A binder for this site on archaeal translation initiation factor 5A has to cover a mixed surface. The site is mostly β-strand, with exposed aliphatic side chains lying among charged and amide groups, so it is hard to bury the nonpolar carbon without also taking water away from polar neighbours.

The target sequence is: MTKKPVEVKTLKVGKYVVLDDHPCRIVNIQISSPGKHGSAKAKIDAIGLFDGQKRQTVKPVDAKIDIPIIEKKSAQVLAITKDIVQLMDLETYETFELPKPPELEGKLVEGGEVEYIQSLGYQKIARVK

The starting design is a helical minibinder of 63 residues: DELEEQREEAKEQFKKYAREALKNGEWTKETFSEALRDLAYFLYPDDPKEQIKLRIEMYKELL

Co-folded model of the target and the binder:
């Protein structure tokens, strides 16, 4: 299971939502009253967790919307190059490579431990442990 | 103006959620920093100085 449906009305700023097949962090929710016979609608603004892109949707508060399953995992840093970090997952011992995040420049150490997140087929290094 | 009112409403909504999440342990300081970065970008996408100003203000108020 990579995502699950919830009612829009249960969403909160700081929580996550799937928009355009991307996991996103919600930064703003505005509820509007409809006319006499409509249902309330939520305008949801969010930022992609993996690509940093702004996304927006408008849906009735009783509608269903997907939230992502987000896994937080630990890996050991095996090698650091200019653009790539080679990692080993500490649970499965599988090796893989991820882009070196610019915000962690100077903090990554060979042999050190990092947390990475995985959701909807996307992965990124989140922090140094 | 209407844009500034919308920004202030979003800031107050964020503070409300962040206070609760930090108090109950749902957010670490790292999670707070990431969410705040996203908010600052959302509110001031073309103004890095305003993004920084907001982030400092929120750190001072909430941490």
């Amino acid at each position: 299971m990579t995502k699950k449906p919830v009612e829009v009305k249960t969403l909160k700023v700081g929580k996550y939502v799937v928009l355009d097949d991307h996991p996103c962090r919600i930064v703003n929710i505005q509820i509007s009253s409809p006319g006499k016979h409509g249902s309330a609608k939520a305008k949801i603004d969010a930022i992609g967790l993996f690509d940093g892109q702004k996304r927006q949707t408008v849906k009735p508060v009783d509608a269903k919307i997907d939230i992502p399953i987000i896994e937080k995992k630990s890996a050991q840093v095996l090698a650091i190059t200019k653009d790539i970090v080679q990692l080993m997952d500490l649970e499965t011992y599988e090796t893989f490579e991820l882009p070196k995040p610019p915000e962690l420049e100077g903090k990554l150490v060979e042999g050190g431990e990092v947390e990475y997140i995985q959701s909807l087929g996307y992965q990124k290094i989140a922090r140094v442990k | 103006d209407e844009l500034e009112e919308q920004r202030e409403e979003a800031k107050e909504q964020f503070k409300k959620y962040a206070r609760e999440a930090l108090k109950n342990g749902e957010w670490t300081k790292e999670t707070f920093s990431e969410a705040l970065r996203d908010l600052a970008y959302f509110l001031y996408p073309d103004d890095p100085k305003e993004q920084i100003k907001l982030r400092i203000e929120m750190y001072k108020e909430l941490l």

Every structure described here, like every gain, loss or lack of change, is a computed estimate and not a measurement.

At the start, the binder's first helix brings Q13, F14 and Y17 against target V13, and W27, in the following loop, lies over target G14. On the second helix, E34 and D38 form salt bridges with target R25, while Y41 and F42 between them cover target V27, N28, D45, I47 and K54. Each trial mutates the best design so far, the baseline, and is compared with it.

In trial 1, F42→M is swapped into the baseline and is predicted to impair binding. The phenylalanine lies across target V27, N28, D45 and K54, whereas the methionine variant cannot be placed on the target with confidence. Methionine is also hydrophobic, so the loss suggests that a flexible chain is a poor substitute for a broad, rigid ring. F42 stays.

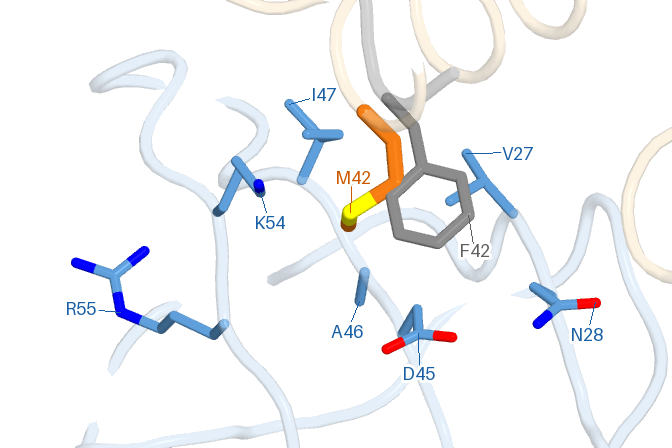
F42→M, with the old side chain in gray, the new one in orange, and target residues including V27, N28, D45 and K54 in blue. In every panel, a dashed line is a polar contact in that particular model; the text counts only contacts that most of the models share.

Trial 2 makes the mutation F42→I, and the modelled hold on the target is looser. Again no reliable pose emerges. Isoleucine is shorter and branches close to the backbone, so it probably cannot span the surface from target V27 to K54 as the ring does. The baseline is unchanged.

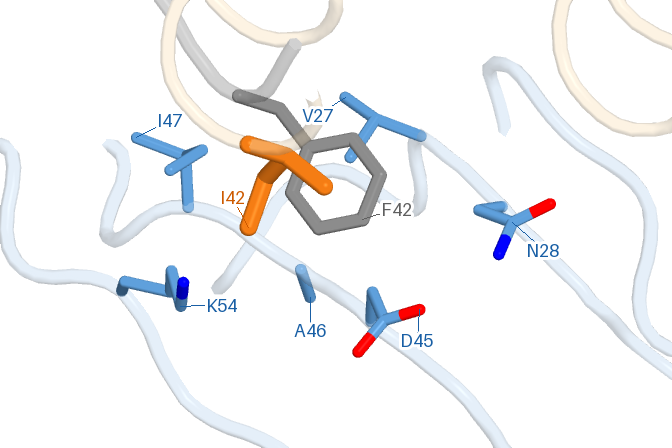
F42→I beside target V27, N28, D45, I47 and K54.

In trial 3, E26→Y/D38→E is expected to weaken binding greatly. In the baseline, binder E26 pairs with target K15, and binder D38 pairs with target R25 while also touching I47. Tyrosine removes the first charge, and glutamate moves the second outward by a methylene. The variant's placement is uncertain and the damage cannot be assigned to either mutation, so both are dropped.

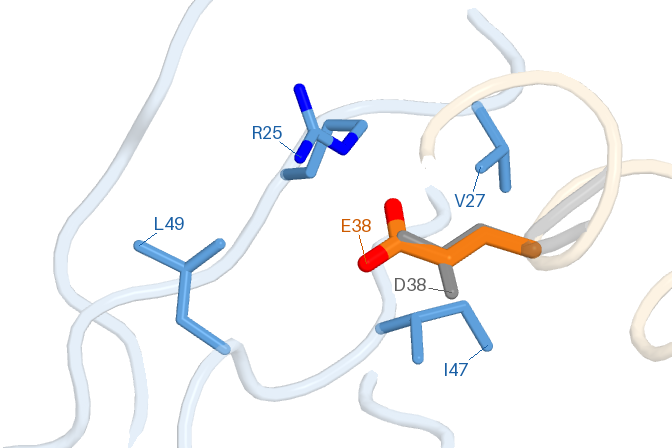
D38→E, with the variant laid onto the earlier design's pose, near target R25, V27, I47 and L49.

Introduced together in trial 4, A10→S/F42→H severely impairs predicted binding. Binder A10 only grazes target N28, while F42 lies in the middle of the interface. Histidine keeps a flat ring, but a smaller and more polar one, which may suit target V27 badly. With no trustworthy pose and a serine added at the same time, that remains a guess, and neither mutation is kept.

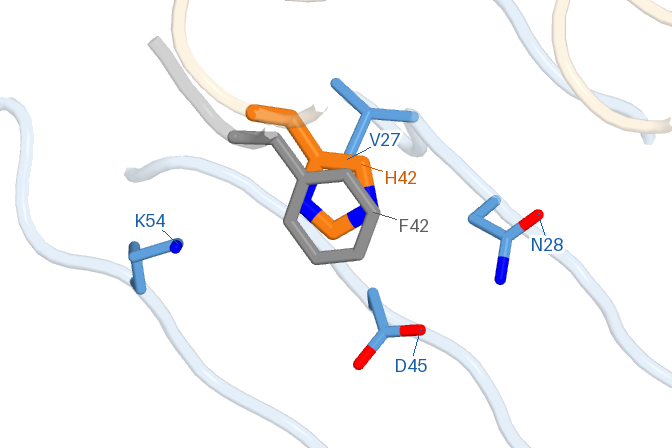
F42→H among target V27, N28, D45 and K54.

Trial 5 brings D38→Y/Y41→S, and the computed grip loosens. Both original side chains rest on target I47, with the aspartate also engaging R25 and the tyrosine K54. The pair puts a bulky ring where a short acid was and strips a ring from the next helical turn. Either could hurt, and the variant gives no dependable structure to decide between them. It is set aside.

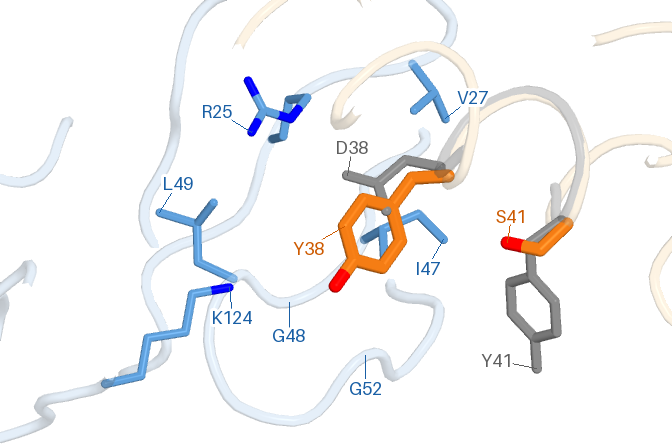
D38→Y/Y41→S, overlaid on the earlier design's pose, with target residues including R25, I47, L49 and G52.

A10→K/D38→F, in trial 6, is expected to weaken binding sharply. The lysine adds length and charge next to target N28, and the phenylalanine gives up the salt bridge to target R25 for much more bulk. Crowding at either place is plausible, but the bound arrangement is too uncertain to show it. The starting design remains the baseline.

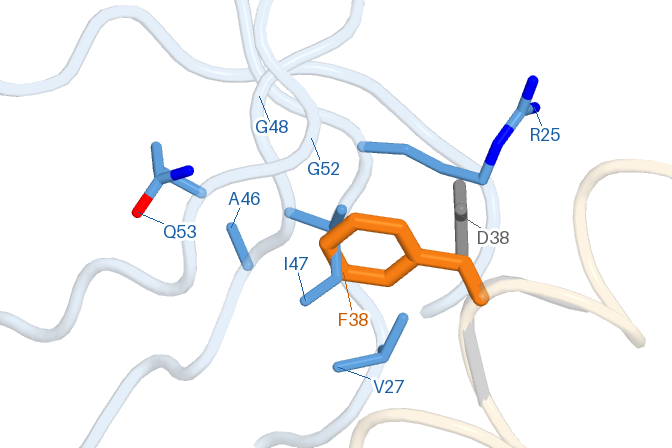
D38→F, superimposed on the earlier design's pose, near target R25, V27, I47 and G52.

Placed alone in the baseline in trial 7, D38→S impairs modelled binding and is discarded. No convincing pose is found for it. Serine has neither the charge that pairs with target R25 nor as much surface to lay against R25 and I47, so this trial cannot say whether charge or packing matters more.

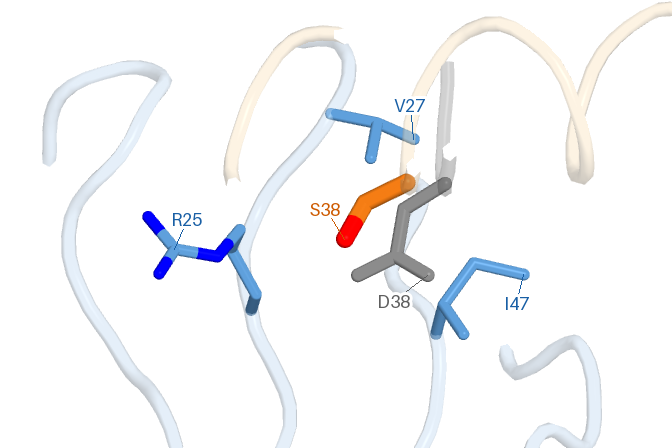
D38→S next to target R25, V27 and I47.

Trial 8 makes the mutation L39→F, and the predicted hold is tighter. The leucine hardly reaches target V27, while the phenylalanine rests against it. Covering this exposed valine more fully is the likely benefit. Elsewhere, binder F42 loses contact with target K54, and binder R37 comes near the like charge of target K124, but neither cancels the gain. F39 is carried forward.

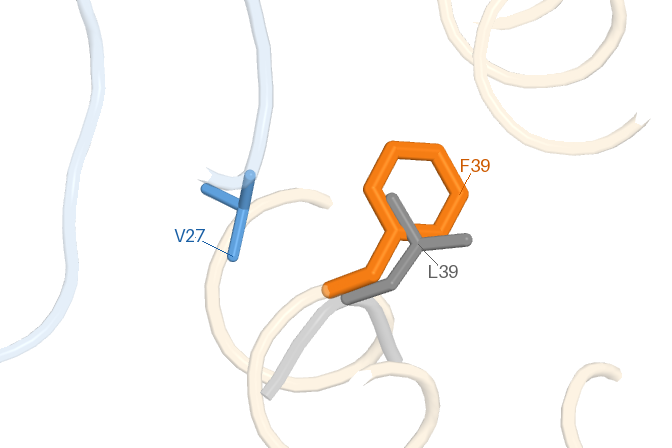
L39→F with target V27.

In trial 9, A35→Y/F42→Y is expected to weaken binding. Where the alanine just brushes target R25, Y35 contacts G14 and R25 and hydrogen bonds to target Y16. Binder Y42 keeps the old ring's contacts, reaches target K54, and hydrogen bonds to N28 and D45. The interface looks richer, so the contacts do not explain the result. Buried hydroxyls may fail to repay the water they give up, but neither tyrosine is tested alone, and both are dropped.

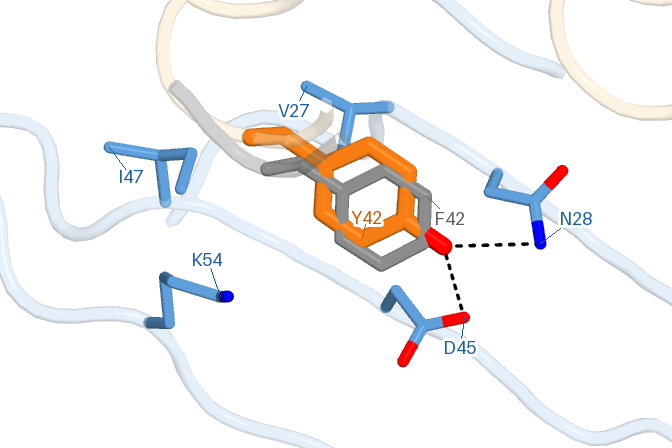
F42→Y surrounded by target V27, N28, D45, I47 and K54.

Swapped into the baseline in trial 10, A35→V gives a large boost to predicted binding. The valine sits against both target G14 and R25, in place of the alanine's marginal touch on R25. Glycine has no side chain and leaves its backbone open to approach, and a compact branched group probably fills that space well.

The neighbouring contacts shift too. Target V13 gains binder W27 and loses binder F14, binder F42 regains target K54 with an added backbone hydrogen bond, and binder R37 is no longer close to target K124. V35 joins the baseline.

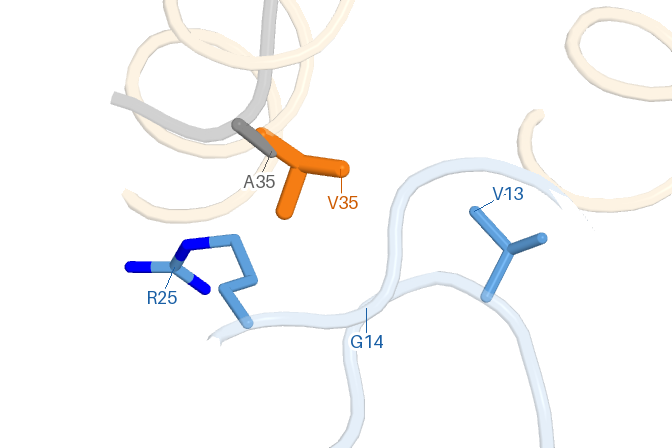
A35→V beside target V13, G14 and R25.

Trial 11 combines L22→I/D38→F, and the modelled hold is far looser. Binder position 22 makes no lasting contact with the target before or after. F38 lies against target R25, I47 and L49 but cannot form the salt bridge. Despite some new contacts nearby, binder V35 loses target R25 and binder F42 loses target N28. The ring may be disturbing its neighbours, although the isoleucine could also be unsettling the binder's own fold. Neither is retained.

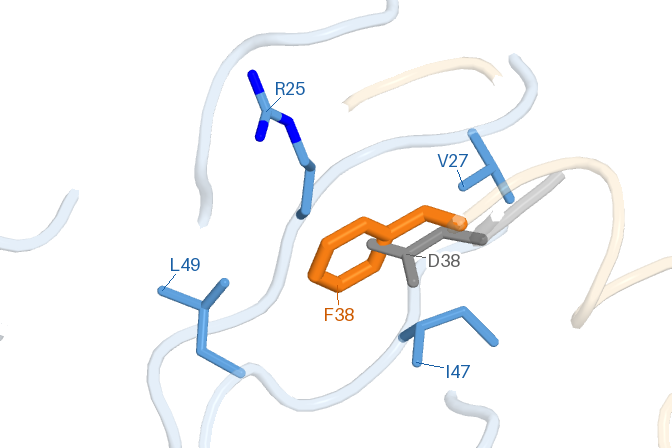
D38→F against target R25, V27, I47 and L49.

D38→L, in trial 12, is expected to leave binding about as it is. Leucine keeps the contacts with target R25 and I47 without the salt bridge, and binder F14 returns to target V13. In this baseline, then, the charge is replaceable. Set beside the earlier serine result, this suggests that nonpolar contact with the arginine's stem and the isoleucine can make up for the ion pair, given a side chain large enough. With nothing gained, D38 stays.

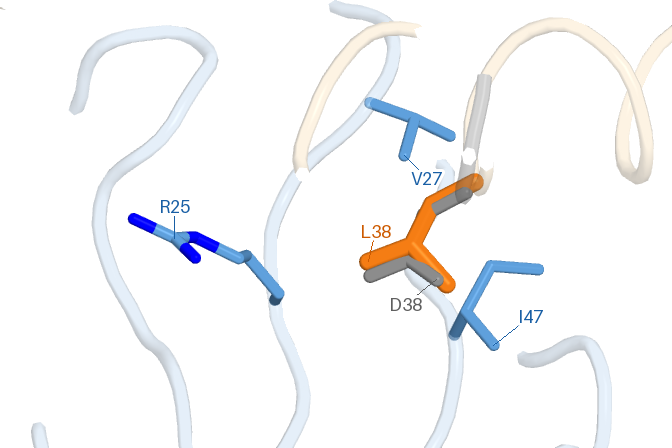
D38→L alongside target R25, V27 and I47.

Put into the baseline in trial 13, E20→K/Y41→K boosts computed binding. Binder position 20 has no steady contact with the target in either form. K41 still leans on target I47, as a lysine's methylenes can, but lacks the tyrosine's contact with K54. Binder F42 trades target N28 for A46, and the salt bridge from binder E26 to target K15 disappears. These contacts offer no clear reason for the gain, and neither mutation can take the credit alone. Both are carried forward.

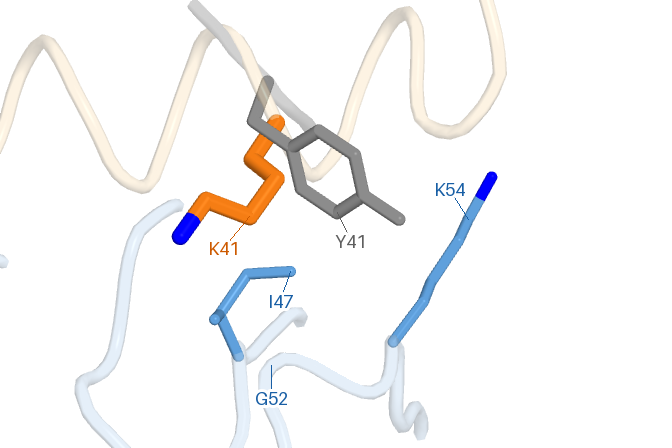
Y41→K near target I47, G52 and K54.

Trial 14 makes the pair E26→K/K41→A, and the predicted grip is looser. Binder E26 now only skims target K12 and V13, and its lysine replacement makes no stable contact, while A41 still touches target I47. A positive charge may be unwelcome near the target's lysines, or alanine may cover I47 less well, but the contacts change too little to tell. The baseline stands.

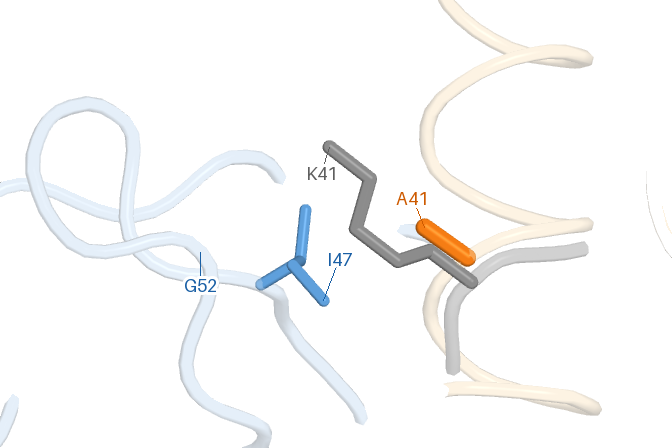
K41→A with target I47 and G52.

In trial 15, F39→Y is expected to weaken binding. Both rings lie against target V27, so the contacts alone do not distinguish them. The only chemical difference is the hydroxyl, which presumably costs space or solvation and finds no hydrogen bond on the target in return. F39 is kept.

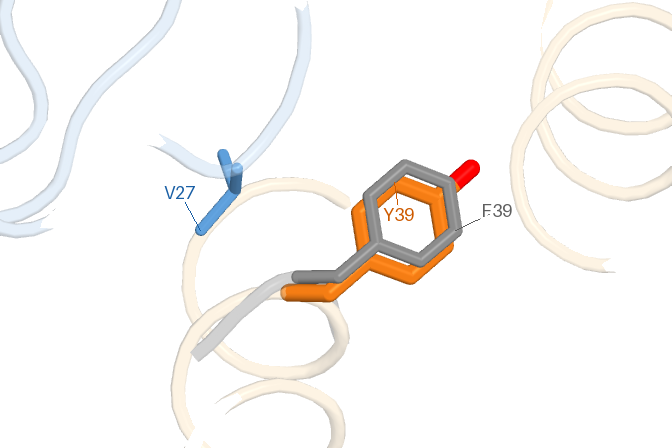
F39→Y next to target V27.

Substituted together in trial 16, V35→S/F39→R badly impairs predicted binding. The baseline's valine covers target G14 and R25 and its phenylalanine covers V27, whereas the variant has no well-defined position on the target. Two nonpolar side chains become polar at once, and one brings positive charge toward a surface already bearing R25. Both may contribute, and both are rejected.

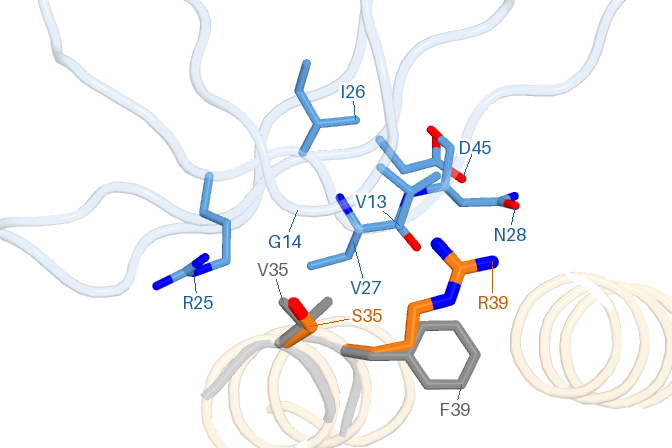
V35→S/F39→R, laid onto the earlier design's pose, with target residues including G14, R25, V27 and N28.

Trial 17 introduces Q13→N/P45→F, and the modelled hold tightens. In this baseline, binder Q13 hydrogen bonds to target N28, Q30 and the backbone of I29; the shorter asparagine keeps N28 and I29 but lets go of Q30. In the loop after the second helix, the proline makes no persistent contact, whereas F45 lies against target Q53 and K54.

Binder E26 also gains a salt bridge to target K12 and binder K41 reaches target G52, while binder F42 loses target A46. The added ring is an appealing explanation, since it extends the covered surface, but the two mutations are not separated. Both are kept.

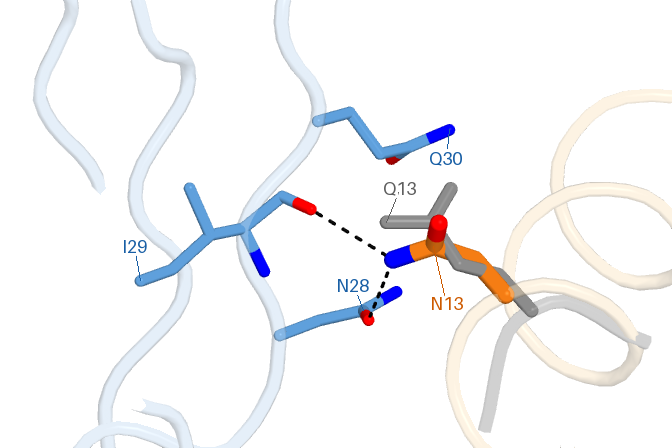
Q13→N beside target N28, I29 and Q30.

That variant is the best design of the run. It carries Q13→N/E20→K/A35→V/L39→F/Y41→K/P45→F, has a confidently modelled interface, and is predicted to bind far better than the start.

Its sequence is: DELEEQREEAKENFKKYARKALKNGEWTKETFSEVLRDFAKFLYFDDPKEQIKLRIEMYKELL

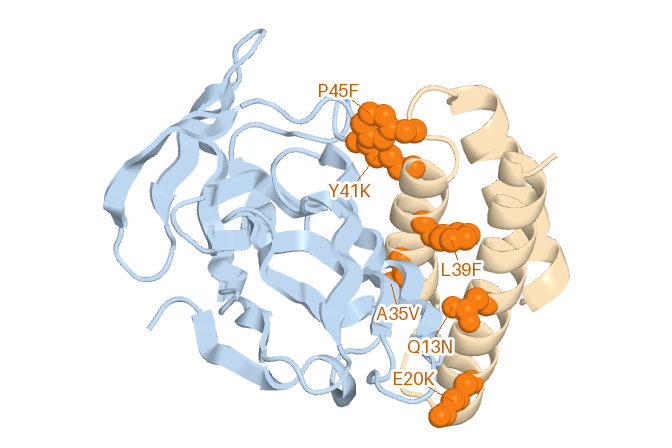
The whole final complex, with the target in pale blue, the binder in pale orange, and side chains that differ from the start as orange spheres.

For this target, the predictions favor a closely fitted nonpolar face on the binder's second helix: a compact valine at 35 over target G14 and R25, and phenylalanines at 39 and 42 around target V27. Beside these, binder E34 and D38 pair with target R25, although leucine does about as well at 38, where contact with R25 and I47 seems sufficient.

At the edges, the favored design covers target V13 with Y17 and W27, hydrogen bonds to target N28 and the I29 backbone through an amide at 13, and sets an acid at 26 near target K12. It also has lysine at 41 over target I47 and G52, and phenylalanine at 45 against target Q53 and K54. The evidence at 13, 26, 41 and 45 comes only from paired mutations, and positions 17, 27 and 34 are never varied.

The predictions argue against methionine or isoleucine at 42, a hydroxyl on the ring at 39, and serine at 38. Less directly, because other mutations came with them, they disfavor aromatic bulk at 38, more polar rings at 42, serine or tyrosine at 35, and arginine at 39.